How does a binder grip the face of a β-sheet? This site, on a thioesterase family protein from Periweissella, is built almost entirely of strands, with greasy and aromatic side chains scattered among polar and acidic ones. A nanobody has to cover the former without stranding the latter away from water. All structures and binding effects here come from computation, not measurement.

Target: MIAIGTQNKLSLTVTLADTAVTFKSGSLPVLATPRLIALCEEAACQLIESTLENQQTTVGTLINVQHLAASPIGQTVTVTCTLIAHKDRKFQFAIEAIDAQQVVAQGYHERVLVDADKFMKKISDK

Starting nanobody: DVQLVESGGGLVQPGGSLRLSCAASESISNIFTLAWYRQGPGEQRELVAVIFLDGRTFYADSVKGRFTISRDNAKNMVYLLMSNLRPEDTAVYYCNRVTPGPWGQGTQVTVSS

Co-folded model of the target and the binder:
Amino acid sequence: MIAIGTQNKLSLTVTLADTAVTFKSGSLPVLATPRLIALCEEAACQLIESTLENQQTTVGTLINVQHLAASPIGQTVTVTCTLIAHKDRKFQFAIEAIDAQQVVAQGYHERVLVDADKFMKKISDK
Amino acid sequence: DVQLVESGGGLVQPGGSLRLSCAASESISNIFTLAWYRQGPGEQRELVAVIFLDGRTFYADSVKGRFTISRDNAKNMVYLLMSNLRPEDTAVYYCNRVTPGPWGQGTQVTVSS
Repeated sequence: MIAIGTQNKLSLTVTLADTAVTFKSGSLPVLATPRLIALCEEAACQLIESTLENQQTTVGTLINVQHLAASPIGQTVTVTCTLIAHKDRKFQFAIEAIDAQQVVAQGYHERVLVDADKFMKKISDK
Repeated sequence: DVQLVESGGGLVQPGGSLRLSCAASESISNIFTLAWYRQGPGEQRELVAVIFLDGRTFYADSVKGRFTISRDNAKNMVYLLMSNLRPEDTAVYYCNRVTPGPWGQGTQVTVSS
């Protein structure tokens, strides 16, 4: 059983491919908010990966993150994801991202445990 | 880094109550998540309660229903109201960000049967 308070950290050094102009989420060559959000989700997935049995995965159901500061190309951003609750199939996380200068993002994320085959079949039968 | 000073610990009987306080050296209005941790004798430090800037709270199962975390951003204070205390709640209690910065000295809570 994974303990509440368990953390995972992931870092990204911003390249042109990671920027808002490339993601079409803005016109500036700074880390795109959706790219930062993807890093947050990746950190959460890694954090709980060891608790998953065969055929299990999680799907993201809520992401509520404030992107507080811009990070230019070459800047390294580190996300820390902390498990703050786990009940039944739901995992809830606190998110914080920092660079060398400041806190650049903070927020909250939820994921739900699913059986991969059952989940995909349900979607296919729509 | 913000300095956090814990206080309010003490000796209580089982079933008793205590309110812990955490005074911050700087404004906490920009700190999105704050938390109380505890460390019992010979144990690892564990997260017991979290409070978000929007007031949302989360608790470890061992304290849910008995502890209440709150924050007063105007006074730069974080609180932990502990009720129905049990001997297993004996620990040094610390406040910090959810992603911890430097630890304070903590405040000792002893629940003696």

Residues are numbered sequentially along each chain, not by an antibody scheme. Every substitution is in the binder, and each mutant is made from and compared with the working design, the best so far.

Binder F32 in CDR1 lies against the target's Q106 and G107, while V98 in CDR3 touches target T82 and makes a backbone hydrogen bond to Q7. If the binder carried F32Y+V98I, would binding get stronger?

Result: Yes, it is predicted to, and this becomes the working design. The old contacts persist, and I98 also reaches target A94. Its extra carbon may fill a gap, though either substitution could be responsible.

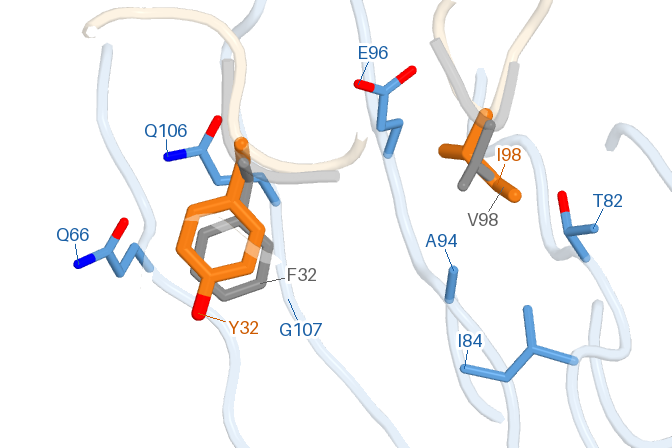
F32Y+V98I near target T82, A94, Q106 and G107, with old side chains in gray, new ones in orange and target residues in blue. These views use one predicted model apiece and draw its polar contacts as dashes; the text counts only contacts that most of the models share.

R56 in CDR2 rests on target Y108. Does R56E represent an improvement?

Result: No, a large predicted regression, with no reliable binding pose. Glutamate may cover the ring poorly, and it brings negative charge toward target E110.

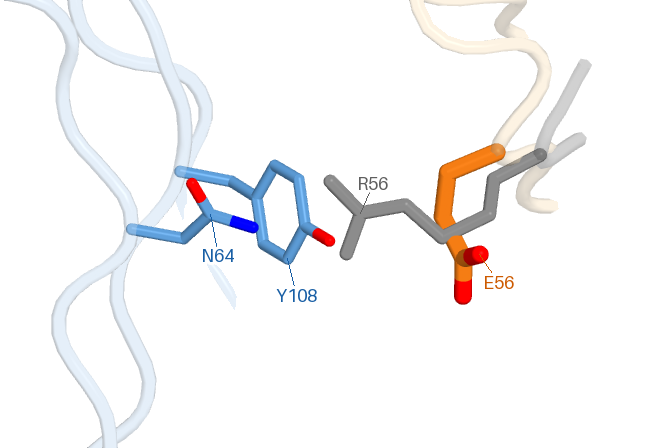
R56E with target N64 and Y108.

I98 touches target T82 and A94, its backbone bonded to Q7. Suppose we can only afford mutants that improve binding: does I98N qualify?

Result: It doesn't; predicted binding drops sharply, and no dependable pose emerges. A polar amide probably suits this spot poorly, where isoleucine offers pure hydrocarbon.

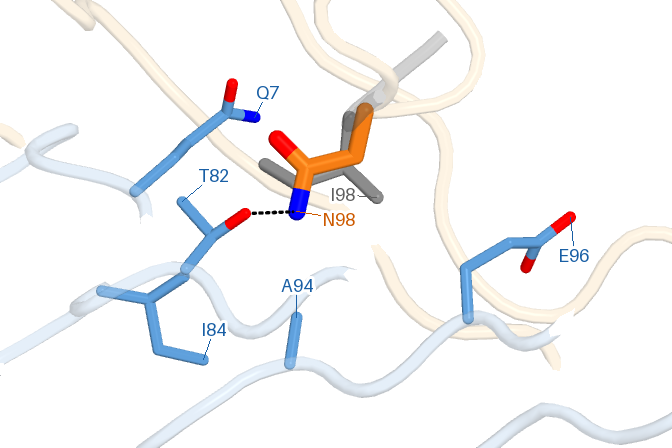
I98N with target Q7, T82 and A94.

T33 in CDR1 only grazes target A94, and R56 leans on Y108. Would T33S+R56K strengthen binding?

Result: No, it is predicted to weaken greatly, leaving the pose uncertain. Both changes look conservative, but losing a methyl and a flat guanidinium may cost useful surface. We cannot apportion the blame.

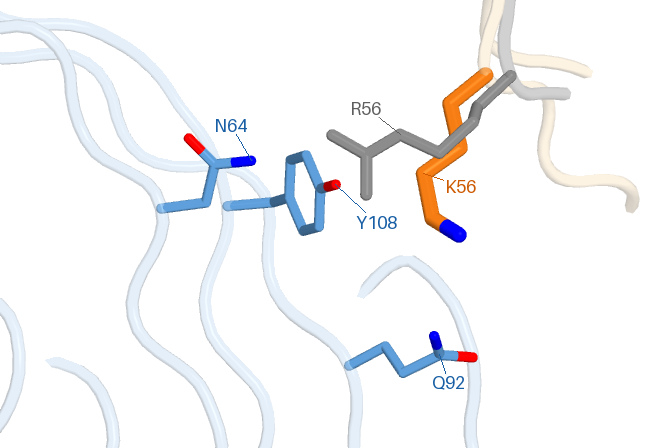
R56K with target N64, Q92 and Y108.

Y32 covers target Q106 and G107, and R56 meets Y108. Is Y32W+R56K an improvement?

Result: No, a predicted regression. W32 adds contact with target Q66 and a backbone hydrogen bond to Q106, and K56 still reaches Y108, so the contacts do not explain the loss. Lysine appears in both of these weaker mutants but is never tested alone.

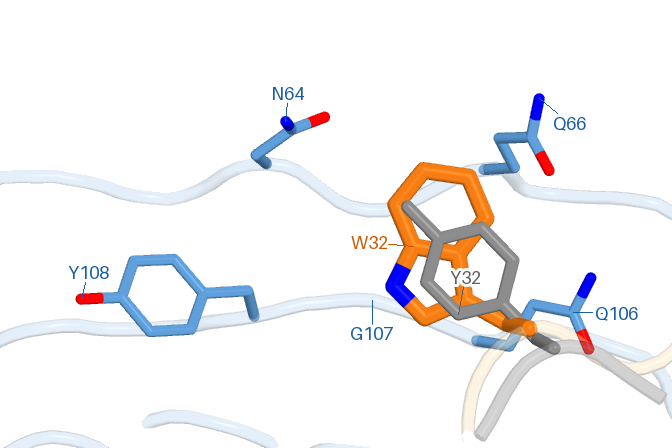
Y32W with target Q66, Q106, G107 and Y108.

T99 in CDR3 touches target T80 and hydrogen-bonds to E96, while Y32 sits over Q106 and G107. On a budget for improvements only, does Y32V+T99L qualify?

Result: It doesn't; computed binding falls steeply, without a trustworthy pose. Valine may be too small to replace the ring, or leucine the wrong shape for threonine's place.

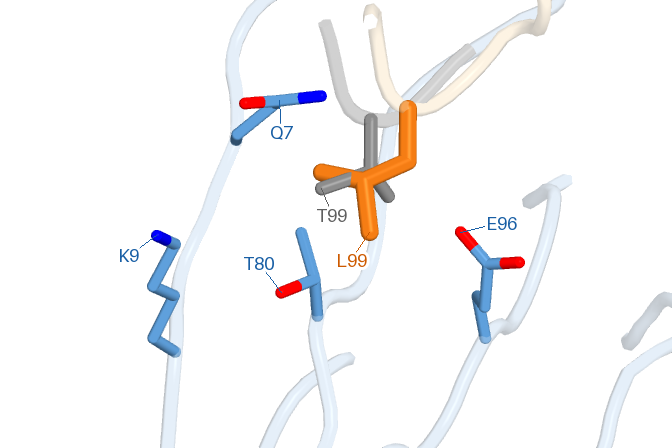
T99L with target Q7, K9, T80 and E96.

F52 in CDR2 contacts target I84, A94 and Y108. If the binder carried F52L, would it hold more tightly?

Result: Yes, by prediction, and the mutant becomes the working design. L52 keeps only Y108, a contact that binder F58 loses. However, binder N30 and Y32 gain backbone hydrogen bonds to target Q106, and T33 settles against A94. The smaller side chain plausibly lets CDR1 approach the sheet more closely.

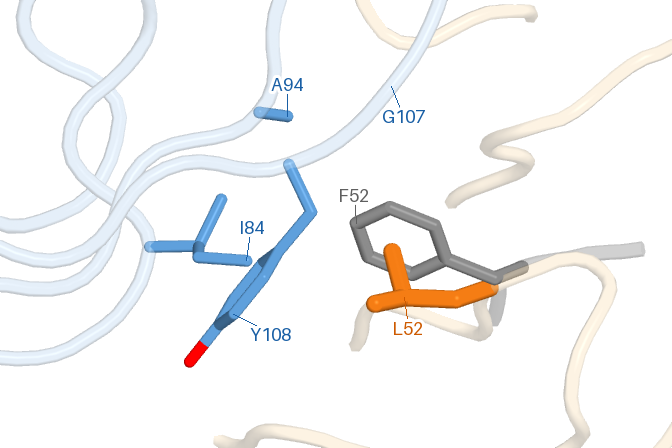
F52L with target I84, A94 and Y108.

Y32 now spans target Q106, G107 and Y108, and F58 in CDR2 covers I84 and A85. Does Y32D+F58R improve matters?

Result: No, a severe predicted regression, with no convincing pose. Replacing both rings with charged groups likely sacrifices nonpolar contact and makes the surface costlier to strip of water.

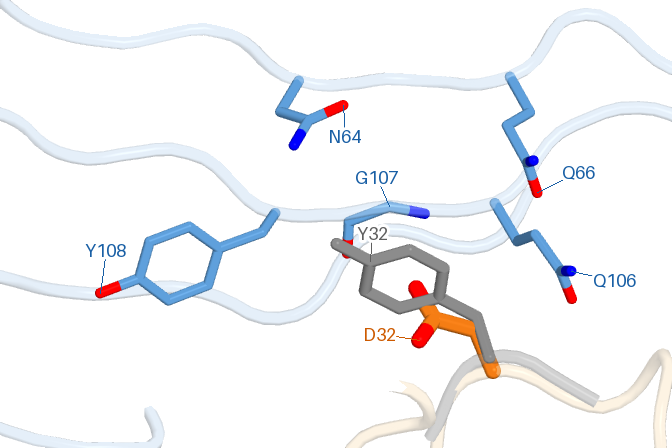
Y32D with target Q106, G107 and Y108.

T99 still touches target T80 and bonds to E96. If we pay only for gains, does T99P qualify?

Result: It doesn't; predicted binding goes far down. P99 touches both residues and binder F58 regains target Y108, but the backbone hydrogen bonds from Y32 to target Q106 and from I98 to Q7 vanish, as does I98's contact with A94. Proline's rigid ring probably distorts CDR3 and unseats the binder.

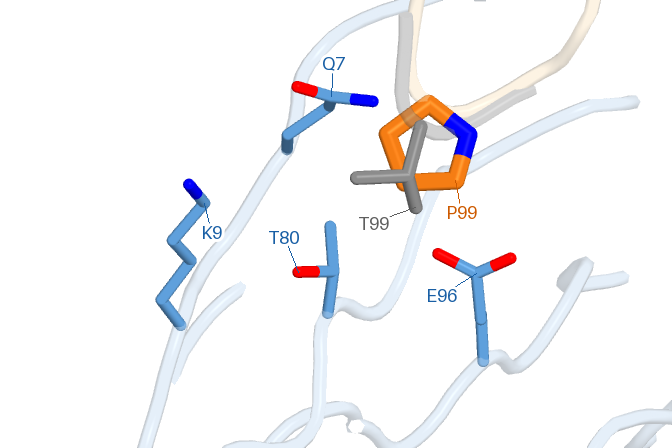
T99P with target Q7, T80 and E96.

Return to R56, lying on target Y108. Would R56M make binding stronger?

Result: No, predicted binding stays about the same, so arginine is kept. M56 preserves the contact, and binder F58 picks up target Q92 and Y108. Positive charge seems dispensable here if a long side chain still covers the ring.

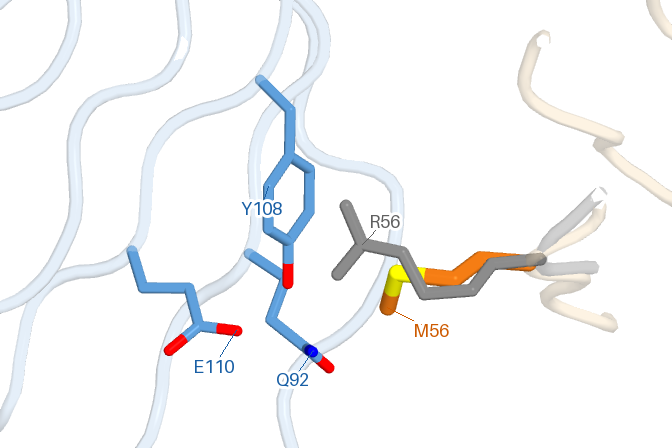
R56M with target Q92, Y108 and E110.

L52 and R56 both touch target Y108. Does L52Y+R56Y represent an improvement?

Result: No, a large predicted regression, and the binder cannot be placed reliably. Two added rings may crowd Y108, consistent with the earlier benefit of shrinking position 52.

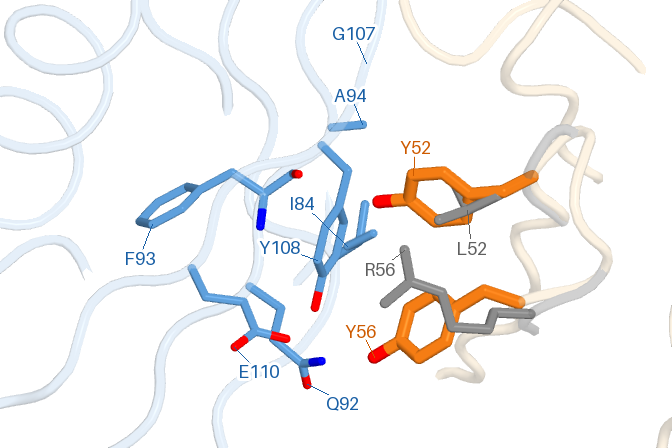
L52Y+R56Y laid onto the working design's pose, with target I84, A94 and Y108.

R56 meets target Y108, and F58 covers I84 and A85. Does R56L+F58N earn a place in our budget?

Result: It doesn't; predicted binding goes down. The contacts survive, N58 hydrogen-bonds to the backbone of target I84, and binder L52 reaches I84 too. The new bond may not repay the lost aromatic surface, though the shorter side chain at 56 could also be responsible.

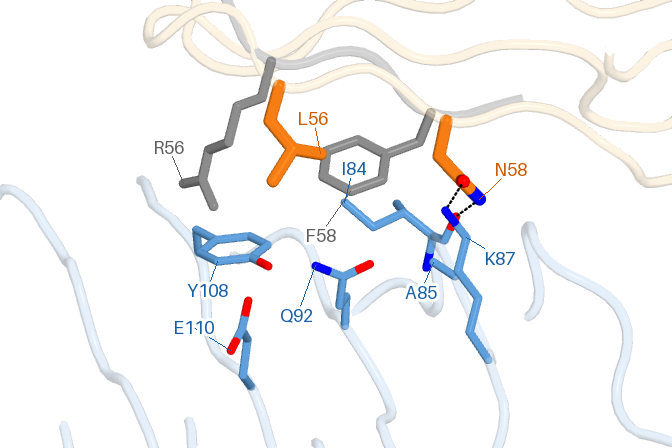
R56L+F58N with target I84, A85 and Y108.

L52 touches target Y108, whereas P100 in CDR3 just brushes Q7. If the binder carried L52R+P100R, would binding strengthen?

Result: No, it is expected to weaken greatly, with no credible pose. Arginine at 52 may force bulk and charge into a tight nonpolar space, and removing proline may loosen CDR3.

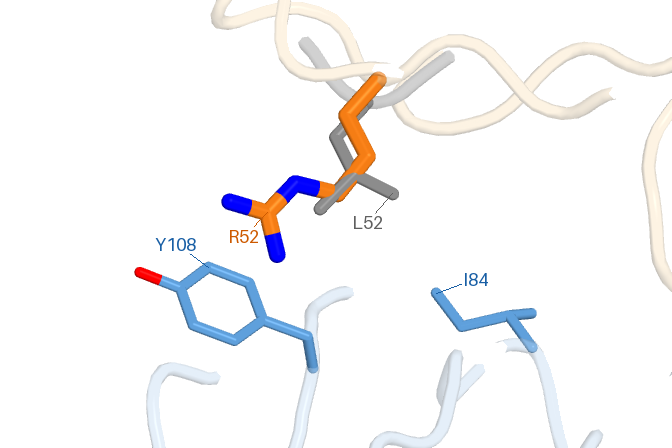
L52R with target I84 and Y108.

Y32 lies along target Q106 to Y108, and R97 in CDR3 forms a salt bridge with E96. Is Y32T+R97N an improvement?

Result: No, a steep predicted regression, and the pose is in doubt. Threonine lacks the ring's breadth and asparagine cannot form the salt bridge, so either loss could explain it.

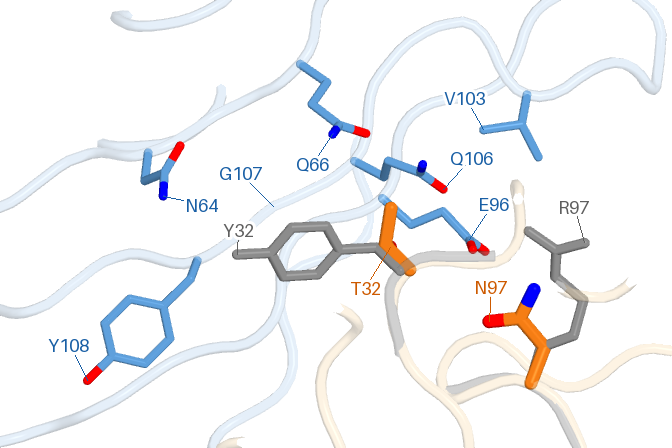
Y32T+R97N laid onto the working design's pose, with target E96, Q106, G107 and Y108.

Y32 covers target Q106 to Y108, its backbone bonded to Q106, while T99 touches T80 and bonds to E96. With funds only for better binders, does Y32F+T99V qualify?

Result: It qualifies; predicted binding goes up, making this the working design. F32 keeps tyrosine's contacts, V99 touches target T80 and E96 without the hydrogen bond, and binder F58 regains Y108. Neither hydroxyl appears necessary, and valine preserves threonine's branched shape, but the two effects are not separated.

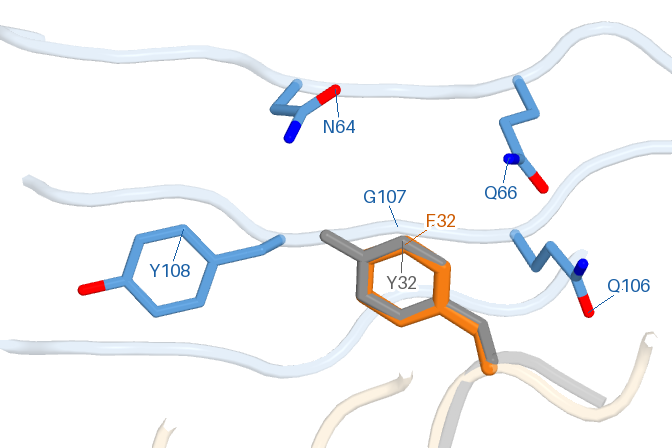
Y32F with target Q106, G107 and Y108.

L52 and R56 still share target Y108. Would L52W+R56H tighten binding?

Result: No, it is predicted to weaken greatly, yielding no reliable pose. Tryptophan probably overfills the space that suits leucine, and histidine may lack arginine's reach.

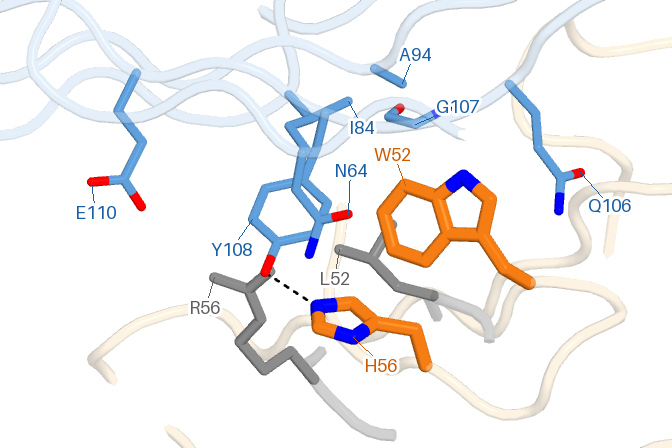
L52W+R56H with target I84, A94 and Y108.

The best design therefore carries F52L+V98I+T99V, with position 32 back at its original phenylalanine. It is predicted to bind far better than the start, through a confidently modelled interface.

Final nanobody: DVQLVESGGGLVQPGGSLRLSCAASESISNIFTLAWYRQGPGEQRELVAVILLDGRTFYADSVKGRFTISRDNAKNMVYLLMSNLRPEDTAVYYCNRIVPGPWGQGTQVTVSS

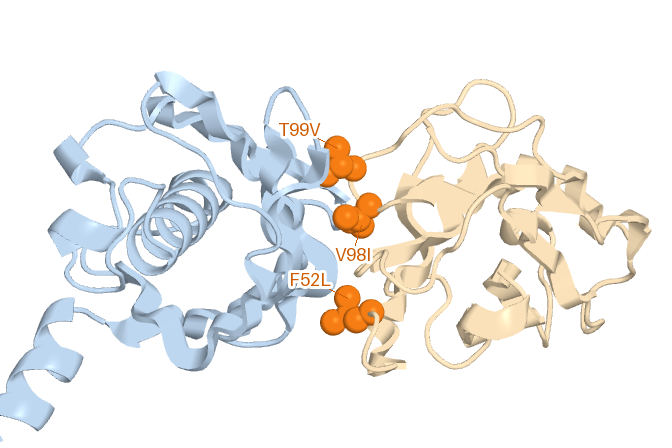
The final complex, with the target in pale blue, the binder in pale orange and side chains that differ from the start as orange spheres.

So what does this target want? The predictions favor well-fitted nonpolar side chains and backbone hydrogen bonds to its strands. In CDR1, that means phenylalanine or tyrosine at 32 over target Q106 to Y108, with binder residues 30 and 32 bonded to Q106 and T33 against A94. In CDR2, they favor leucine at 52 and a long arginine or methionine at 56 beside target Y108, and phenylalanine at 58 over I84 and A85. In CDR3, they favor isoleucine at 98 against target T82 and A94, its backbone bonded to Q7, and a small branched residue at 99. Binder R97 paired with target E96, V50 on I84 and framework L47 on I4 and G5 complete the interface, though none is tested alone.

The predictions disfavor phenylalanine at 52, glutamate at 56, asparagine at 98 and proline at 99. More tentatively, since these come only in pairs, they argue against other bulky residues at 52, lysine or rings at 56, and giving up the rings at 32 and 58.